Designing a minibinder against FurA

A protein surface rich in charged side chains is a difficult thing to grip. Water already satisfies those groups, so a binder that covers them must offer hydrogen bonds and opposite charges in return, while making use of whatever nonpolar surface lies between them. The target here, the transcriptional regulator FurA of Mycobacterium tuberculosis, poses this problem for a 94-residue minibinder.

The target sequence is: MSSIPDYAEQLRTADLRVTRPRVAVLEAVNAHPHADTETIFGAVRFALPDVSRQAVYDVLHALTAAGLVRKIQPSGSVARYESRVGDNHHHIVCRSCGVIADVDCAVGEAPCLTASDHNGFLLDEAEVIYWGLCPDCSISDTSRSHP

The starting design is: SLMKLVNKFWDKAEEMEGKSDKEAEELMQELAKELGITAKSAEDFAEEMEKLAKKYGIEFEFDVNEYRKKGKSFYMVMLHMALAFENAVKKALQ

Predicted structure:
């Protein structure tokens, strides 16, 4: 059977103490890309039935600060989390249902876009968010357009 | 329940952090006593855990030597074993 990612080693390499809640949250984020905190909390409770929401939020904050997970909030929406970090990928968001898909950066370097004016800033990242309709919502929207 | 065994294993493995190998081995032997097994080494412990898992119909195998070849401490060996055991239990419960 396939090997499980070495979450304990990821935590050690990031100078974080290896604890069961931290491993469980990493596993949950890896299994549920772009999940919100409630989805992650539900997944963690399977292994840790007594875990509090506050404990899960604190772990997510620590993992994000350590660079092991990425927090995204398109247009100020609810926070979503993913384990893809450091690869300069971008996102596509459905305007209707909020589903998120990953898309690789066409350039592969950060920042992947040259700003026409840096305004004296040192630039290190260009975040790209594509907006549209997912296949399911595109079909539903078309069906509602009949006279 | 099987999750109680997982909990005991994790608690002891976490307690080994920062301990000498001798101290961590003593904590392992305390865990073995709680589980009703006897083990003098991590290798013995893994073998006894495989036997225990088999009695519950759980597929669990753990090769201590693979971790020792990679230079993992006694603590990290036990931590990885706890994680592997938990995953085997979760798979069996699905």

All structures and binding outcomes described here are computed, not measured. The starting design has no reliably predicted position on FurA. Each variant is made from the best design so far and compared with it, and substitutions always refer to the binder.

Given H80E+N87E, predicted binding drops. Both substitutions put glutamate on the binder's fifth helix. With no dependable complex before or after, contacts cannot explain the loss.

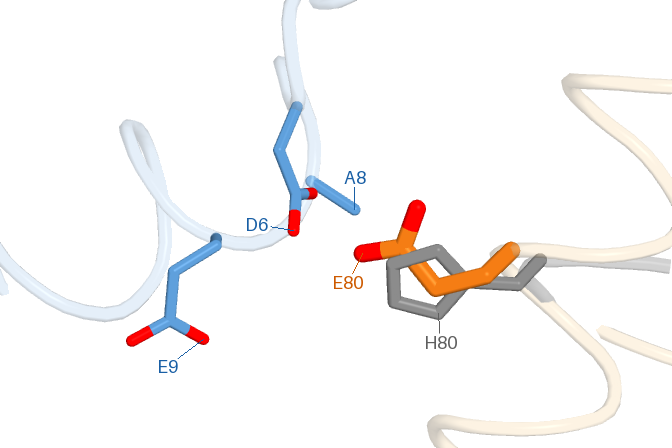
H80E is shown with target Asp6, Ala8 and Glu9, with the old side chain gray, the new one orange and target residues blue. Here and below, any dashes link polar atoms that lie close in one sampled model; the discussion ignores those that don't recur across predictions.

For the E26K+L79Q variant, the modelled strength of binding shrinks. One substitution reverses a charge on the second helix, and the other replaces a nonpolar leucine with an amide on the fifth. The binder's placement remains uncertain, and so does the cause.

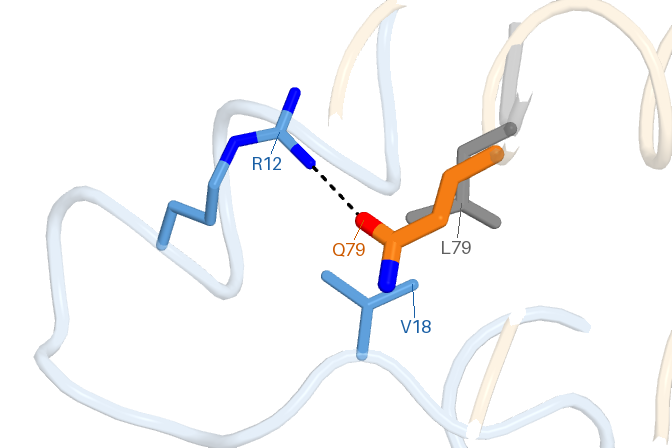
L79Q is shown with target Arg12 and Val18.

With A13V+E17D, expected affinity goes down. Valine adds a branched side chain to the first helix, while aspartate shortens an acid in the following loop. There are again no trustworthy contacts to interpret.

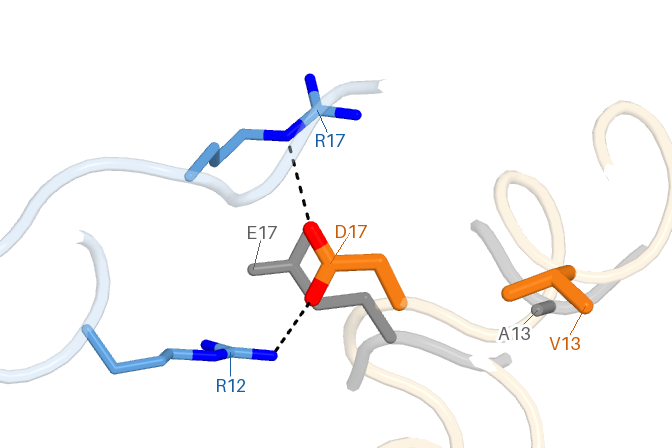
A13V+E17D is shown with target Arg12 and Arg17.

The calculations indicate that N7E+W10D disfavors complex formation. The first helix trades an amide and a large aromatic ring for two acids, without settling on a definite site. The starting design stays in place.

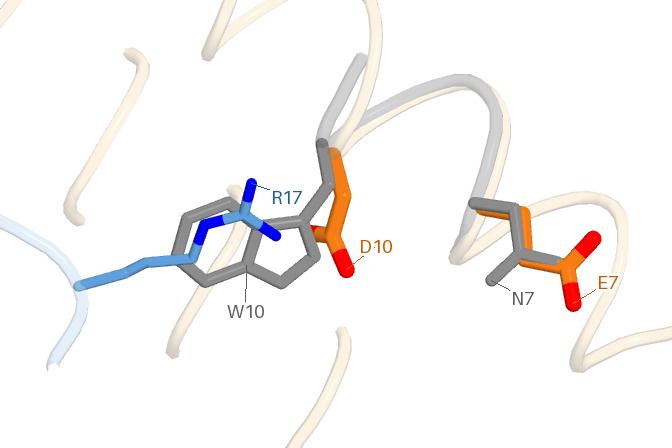
N7E+W10D is shown with target Arg17, the old binder superimposed on the new pose.

The L79Q+H80D variant is predicted to be beneficial. Where Leu79 and His80 had no assignable partners, the binder now takes up a defined position. Its Gln79 hydrogen-bonds to target Arg12 and rests against target Val18, and its Asp80 forms a salt bridge with the same arginine.

An arginine can donate several hydrogen bonds, so an amide and a carboxylate make natural partners for it. This probably outweighs the repulsion between binder Asp80 and nearby target Asp6. Neither substitution can take sole credit, and L79Q has already appeared in a losing pair. Both are carried forward.

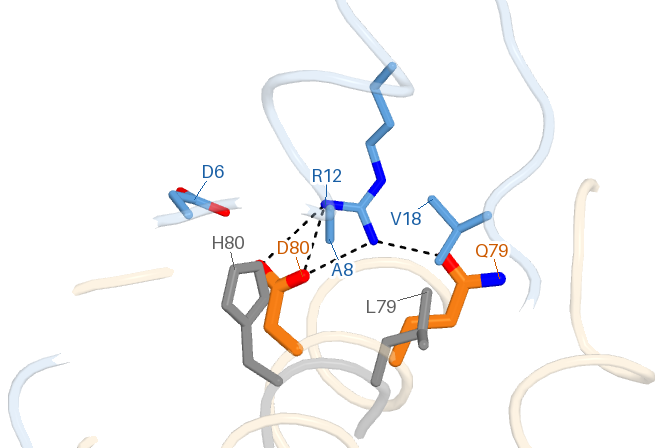
L79Q+H80D is shown with target Asp6, Ala8, Arg12 and Val18.

Given E14K+E61D, computed binding falls. Binder Glu14 lies against target Thr19 and hydrogen-bonds to the backbone of target Arg20, whereas Lys14 finds no lasting partner. Binder position 61 has none in either form.

The binder also shifts, losing the contact of its Trp10 with target Val18, the salt bridge from its Lys72 to target Asp6, and the backbone hydrogen bond from its Met76 to target Arg12. A lysine side chain cannot accept a hydrogen bond as glutamate does, so the change may remove an anchor that steadies the wider interface.

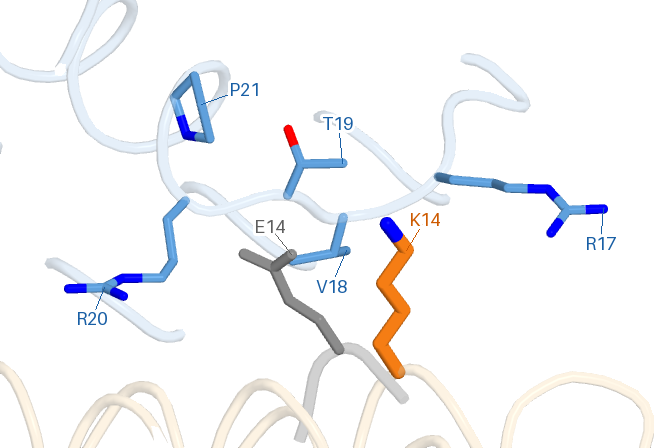
E14K is shown with the target segment from Arg17 to Pro21.

For the L83V+E86V variant, predicted binding weakens. In the best design so far, Leu83 touches target Val23 and Glu86 forms a salt bridge with target Arg20. With two valines, the complex is no longer well defined. Shorter reach, lost charge and valine's modest tendency to form helices could all contribute.

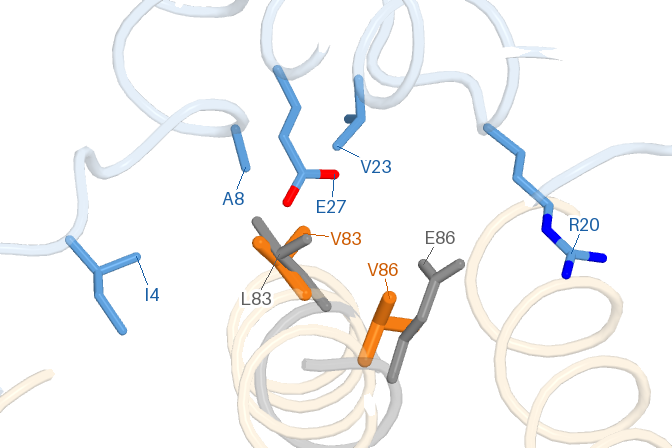
L83V+E86V is shown with target Ile4, Ala8, Arg20, Val23 and Glu27.

With E61K+M76Y, expected affinity goes sharply down. Binder Met76 lies along target Arg12 and hydrogen-bonds to it through the backbone, while binder Glu61 makes no persistent contact. The variant cannot be placed reliably. A rigid tyrosine ring may fit beside the arginine less well than flexible methionine, though the charge reversal could also matter.

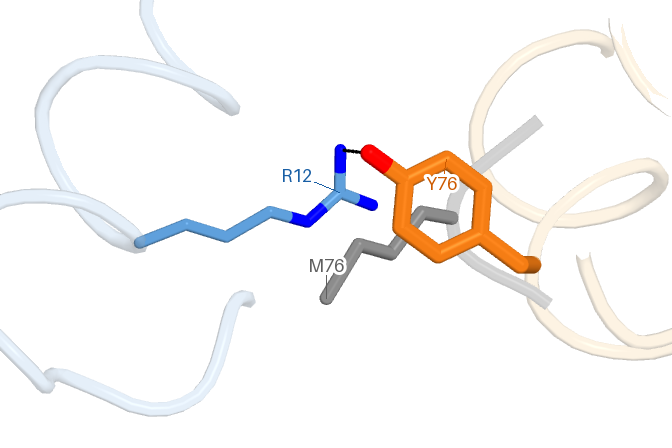
M76Y is shown with target Arg12.

The calculations indicate that M76Y+L83Y strongly disfavors complex formation. Tyrosines replace the side chains that meet target Arg12 and Val23, and no clear binding mode survives. Both variants containing M76Y fare very poorly, which suggests that the ring is unwelcome, although neither tests it alone.

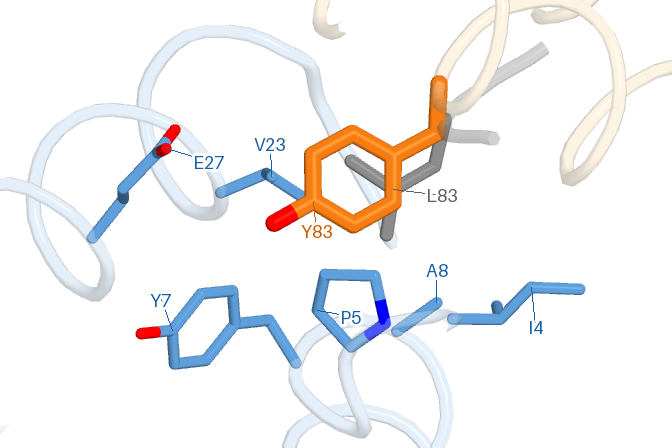
L83Y is shown with target residues including Ile4, Ala8, Val23 and Glu27.

The Q79E+L83I variant is predicted to be detrimental. Binder Gln79 contacts target Arg12 and Val18, and binder Leu83 contacts target Val23, but their replacements have no dependable arrangement. Glutamate might seem an ideal partner for arginine. However, it could also bring a charge against the valine and next to binder Asp80, where a neutral amide may be easier to accommodate.

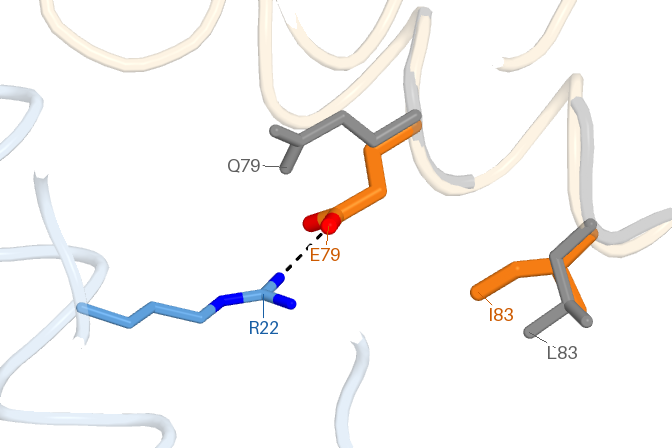
Q79E+L83I is shown with target Arg22, the old binder superimposed on the new pose.

Given N7W+E14M, modelled binding drops steeply. Binder Asn7 hydrogen-bonds to target Arg20, and binder Glu14 to that residue's backbone. Their replacements are largely nonpolar, and the binder's position becomes uncertain. Added hydrophobic surface appears to be a poor exchange for these polar contacts.

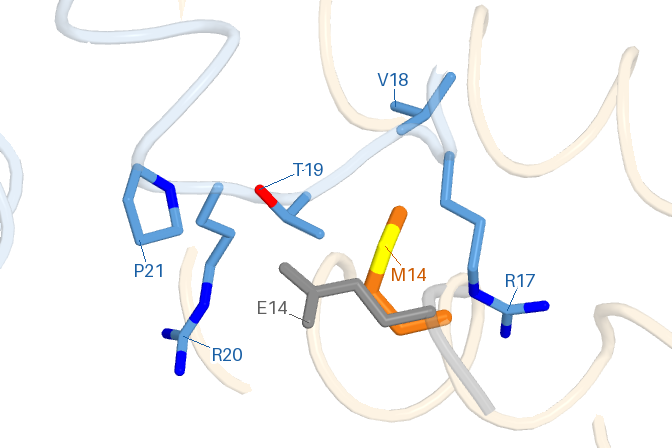
E14M is shown with the target segment from Arg17 to Pro21.

For the Q79D+D80E variant, the computed strength of binding shrinks greatly. The substitutions alter both the hydrogen-bonding partner and the salt-bridge partner of target Arg12, and no convincing complex results. Position 79 becomes shorter and charged, and position 80 becomes longer. Geometry seems to count for more here than the amount of negative charge.

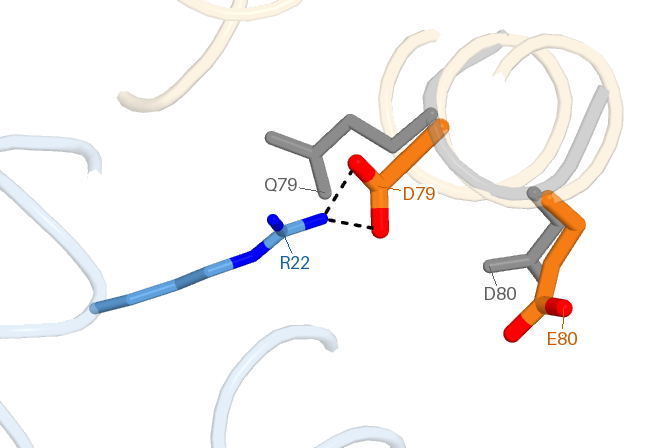
Q79D+D80E is shown with target Arg22, the old binder superimposed on the new pose.

With W10D+E17I, expected affinity is far lower. Binder Trp10 covers target Val18 and Arg20, and binder Glu17 leans on target Arg17. The variant has no settled position. A small, charged aspartate cannot reproduce the broad face of an indole ring, and isoleucine removes an acid from beside an arginine, so either change could be costly.

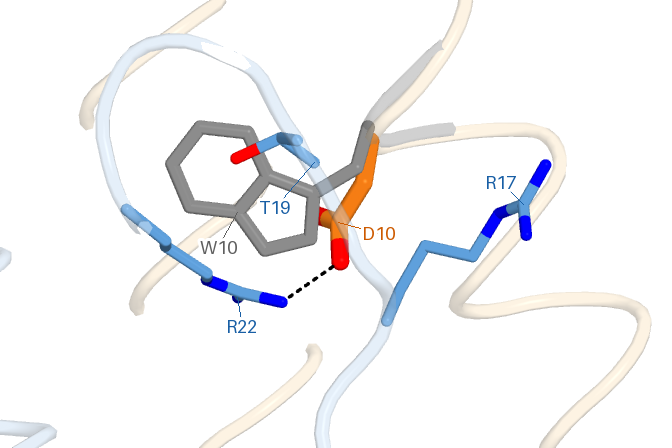
W10D is shown with target Arg17, Thr19 and Arg22, the old binder superimposed on the new pose.

The calculations indicate that W10E+E61V heavily disfavors complex formation. The binder again loses its defined placement. Because its Glu61 has no stable partner on the target, the likelier cause is the removal of the tryptophan from target Val18 and Arg20.

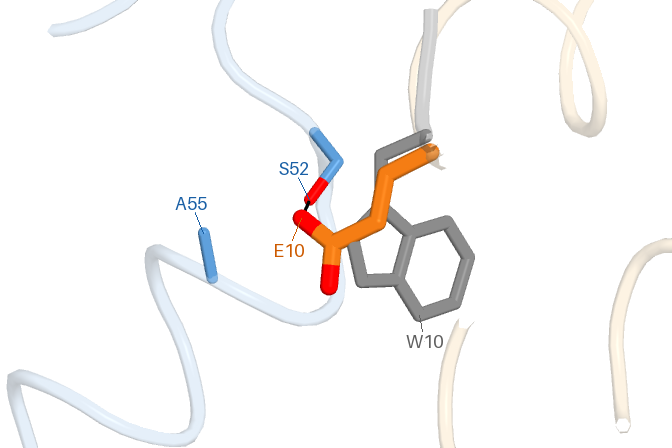
W10E is shown with target Ser52 and Ala55, the old binder superimposed on the new pose.

The W10Q+E17M variant is predicted to be highly detrimental. The old contacts with target Arg17, Val18 and Arg20 give way to an unresolved interface. Glutamine is neutral, so unwanted charge cannot explain every loss involving binder position 10. The missing ring is a more consistent explanation.

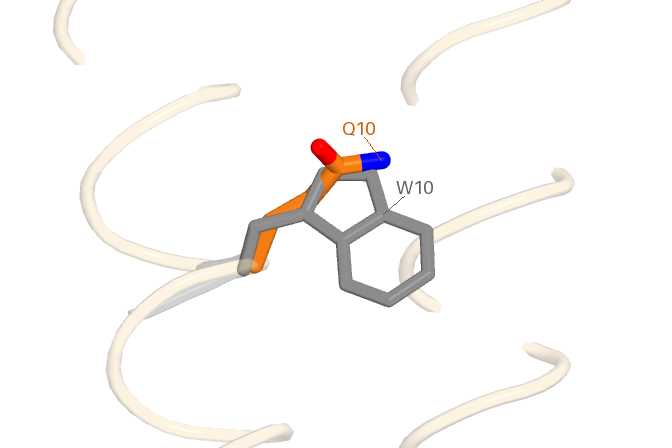
W10Q is shown with the old binder superimposed on the new pose and no target residue near enough to draw.

Given L83I+K90R, predicted binding rises. Binder Ile83 keeps the contact that leucine makes with target Val23. Binder Arg90 preserves lysine's salt bridge with target Glu27 and also reaches target Ala47, while binder Trp10 gains a contact with target Thr19.

These conservative changes plausibly refine the fit, with arginine offering a broader end group of the same charge. Their separate contributions are unknown, but the tolerance of isoleucine here points toward Q79E as the problem in Q79E+L83I. Both L83I and K90R are carried forward.

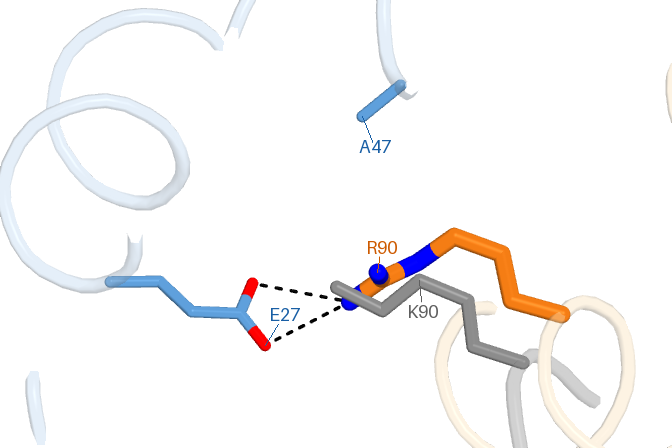
K90R is shown with target Glu27 and Ala47.

For the V6E+W10Q variant, modelled binding weakens greatly. Binder Val6 only grazes target Arg20, but binder Trp10 now spans target Val18, Thr19, Arg20 and Val23. The variant has no reliable placement, most probably because glutamine cannot cover that patch.

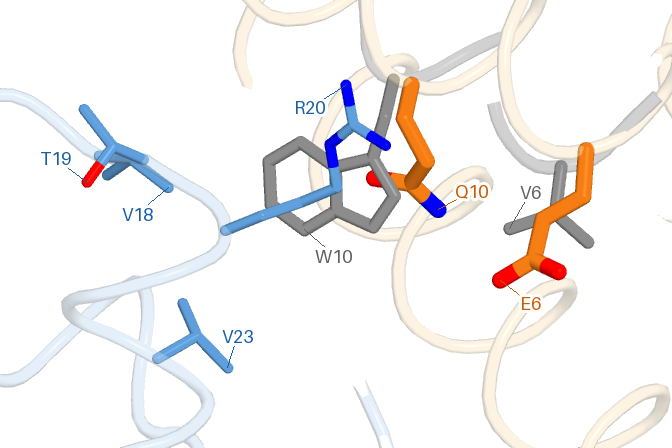
V6E+W10Q is shown with target Val18, Thr19, Arg20 and Val23.

With K4E+N7S, expected affinity goes up slightly. Binder Ser7 hydrogen-bonds to target Arg20, as asparagine does, and binder position 4 has no lasting contact before or after. The contacts therefore do not explain the small gain, although a more negative first helix might suit the target's arginines. Both substitutions are kept.

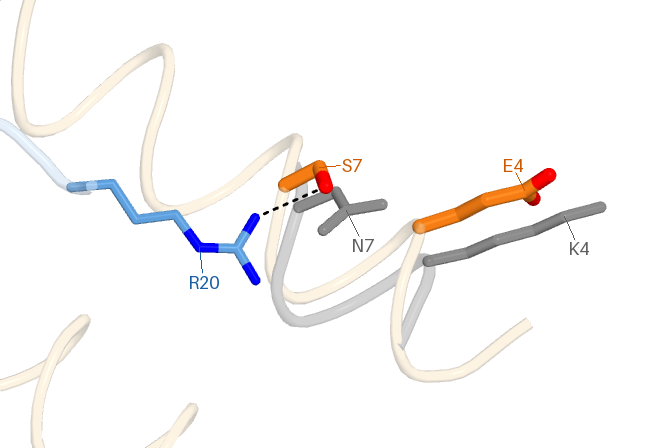
K4E+N7S is shown with target Arg20.

The best design overall carries K4E+N7S+L79Q+H80D+L83I+K90R. It is predicted to bind far better than the starting design, and its interface is modelled with moderate confidence.

Its sequence is: SLMELVSKFWDKAEEMEGKSDKEAEELMQELAKELGITAKSAEDFAEEMEKLAKKYGIEFEFDVNEYRKKGKSFYMVMQDMAIAFENAVRKALQ

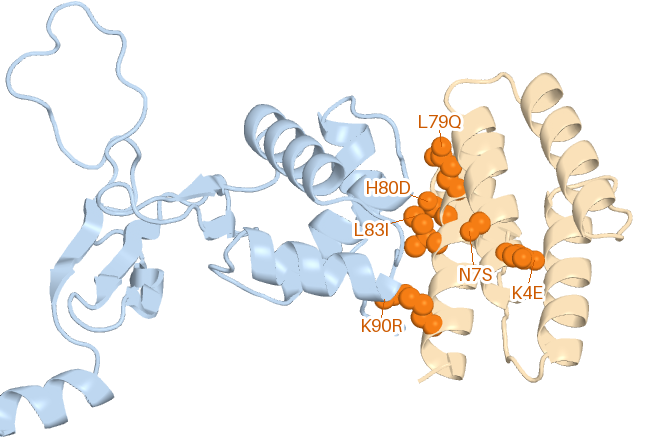
The whole final complex is shown with the target pale blue, the binder pale orange and the side chains that differ from the start as orange spheres.

The predictions favor a binder that covers FurA's small nonpolar patch and surrounds it with well-placed polar groups. At the center, they favor tryptophan at binder position 10, over target Val18, Thr19, Arg20 and Val23, and an aliphatic side chain the size of isoleucine or leucine at position 83. Target Arg12 is best served by the binder's flexible Met76, neutral Gln79 and short, acidic Asp80. Target Arg20 takes a hydrogen bond with a small polar residue at binder position 7, a backbone hydrogen bond with binder Glu14 and a salt bridge with binder Glu86. Around these, binder Glu17 meets target Arg17 and the Val18 backbone, binder Lys72 pairs with target Asp6 and Glu9 despite lying near Arg12, and binder Arg90 pairs with target Glu27.

Since substitutions come in pairs throughout, warnings about single positions remain inferences. In the binder, the predictions argue against replacing Trp10 with an acid or amide, placing tyrosine at 76 or 83, putting an acid at 79, lengthening Asp80, or stripping the hydrogen-bond acceptors from 7, 14 and 86. Once a defined interface exists, they favor modest changes that preserve the chemistry of each contact.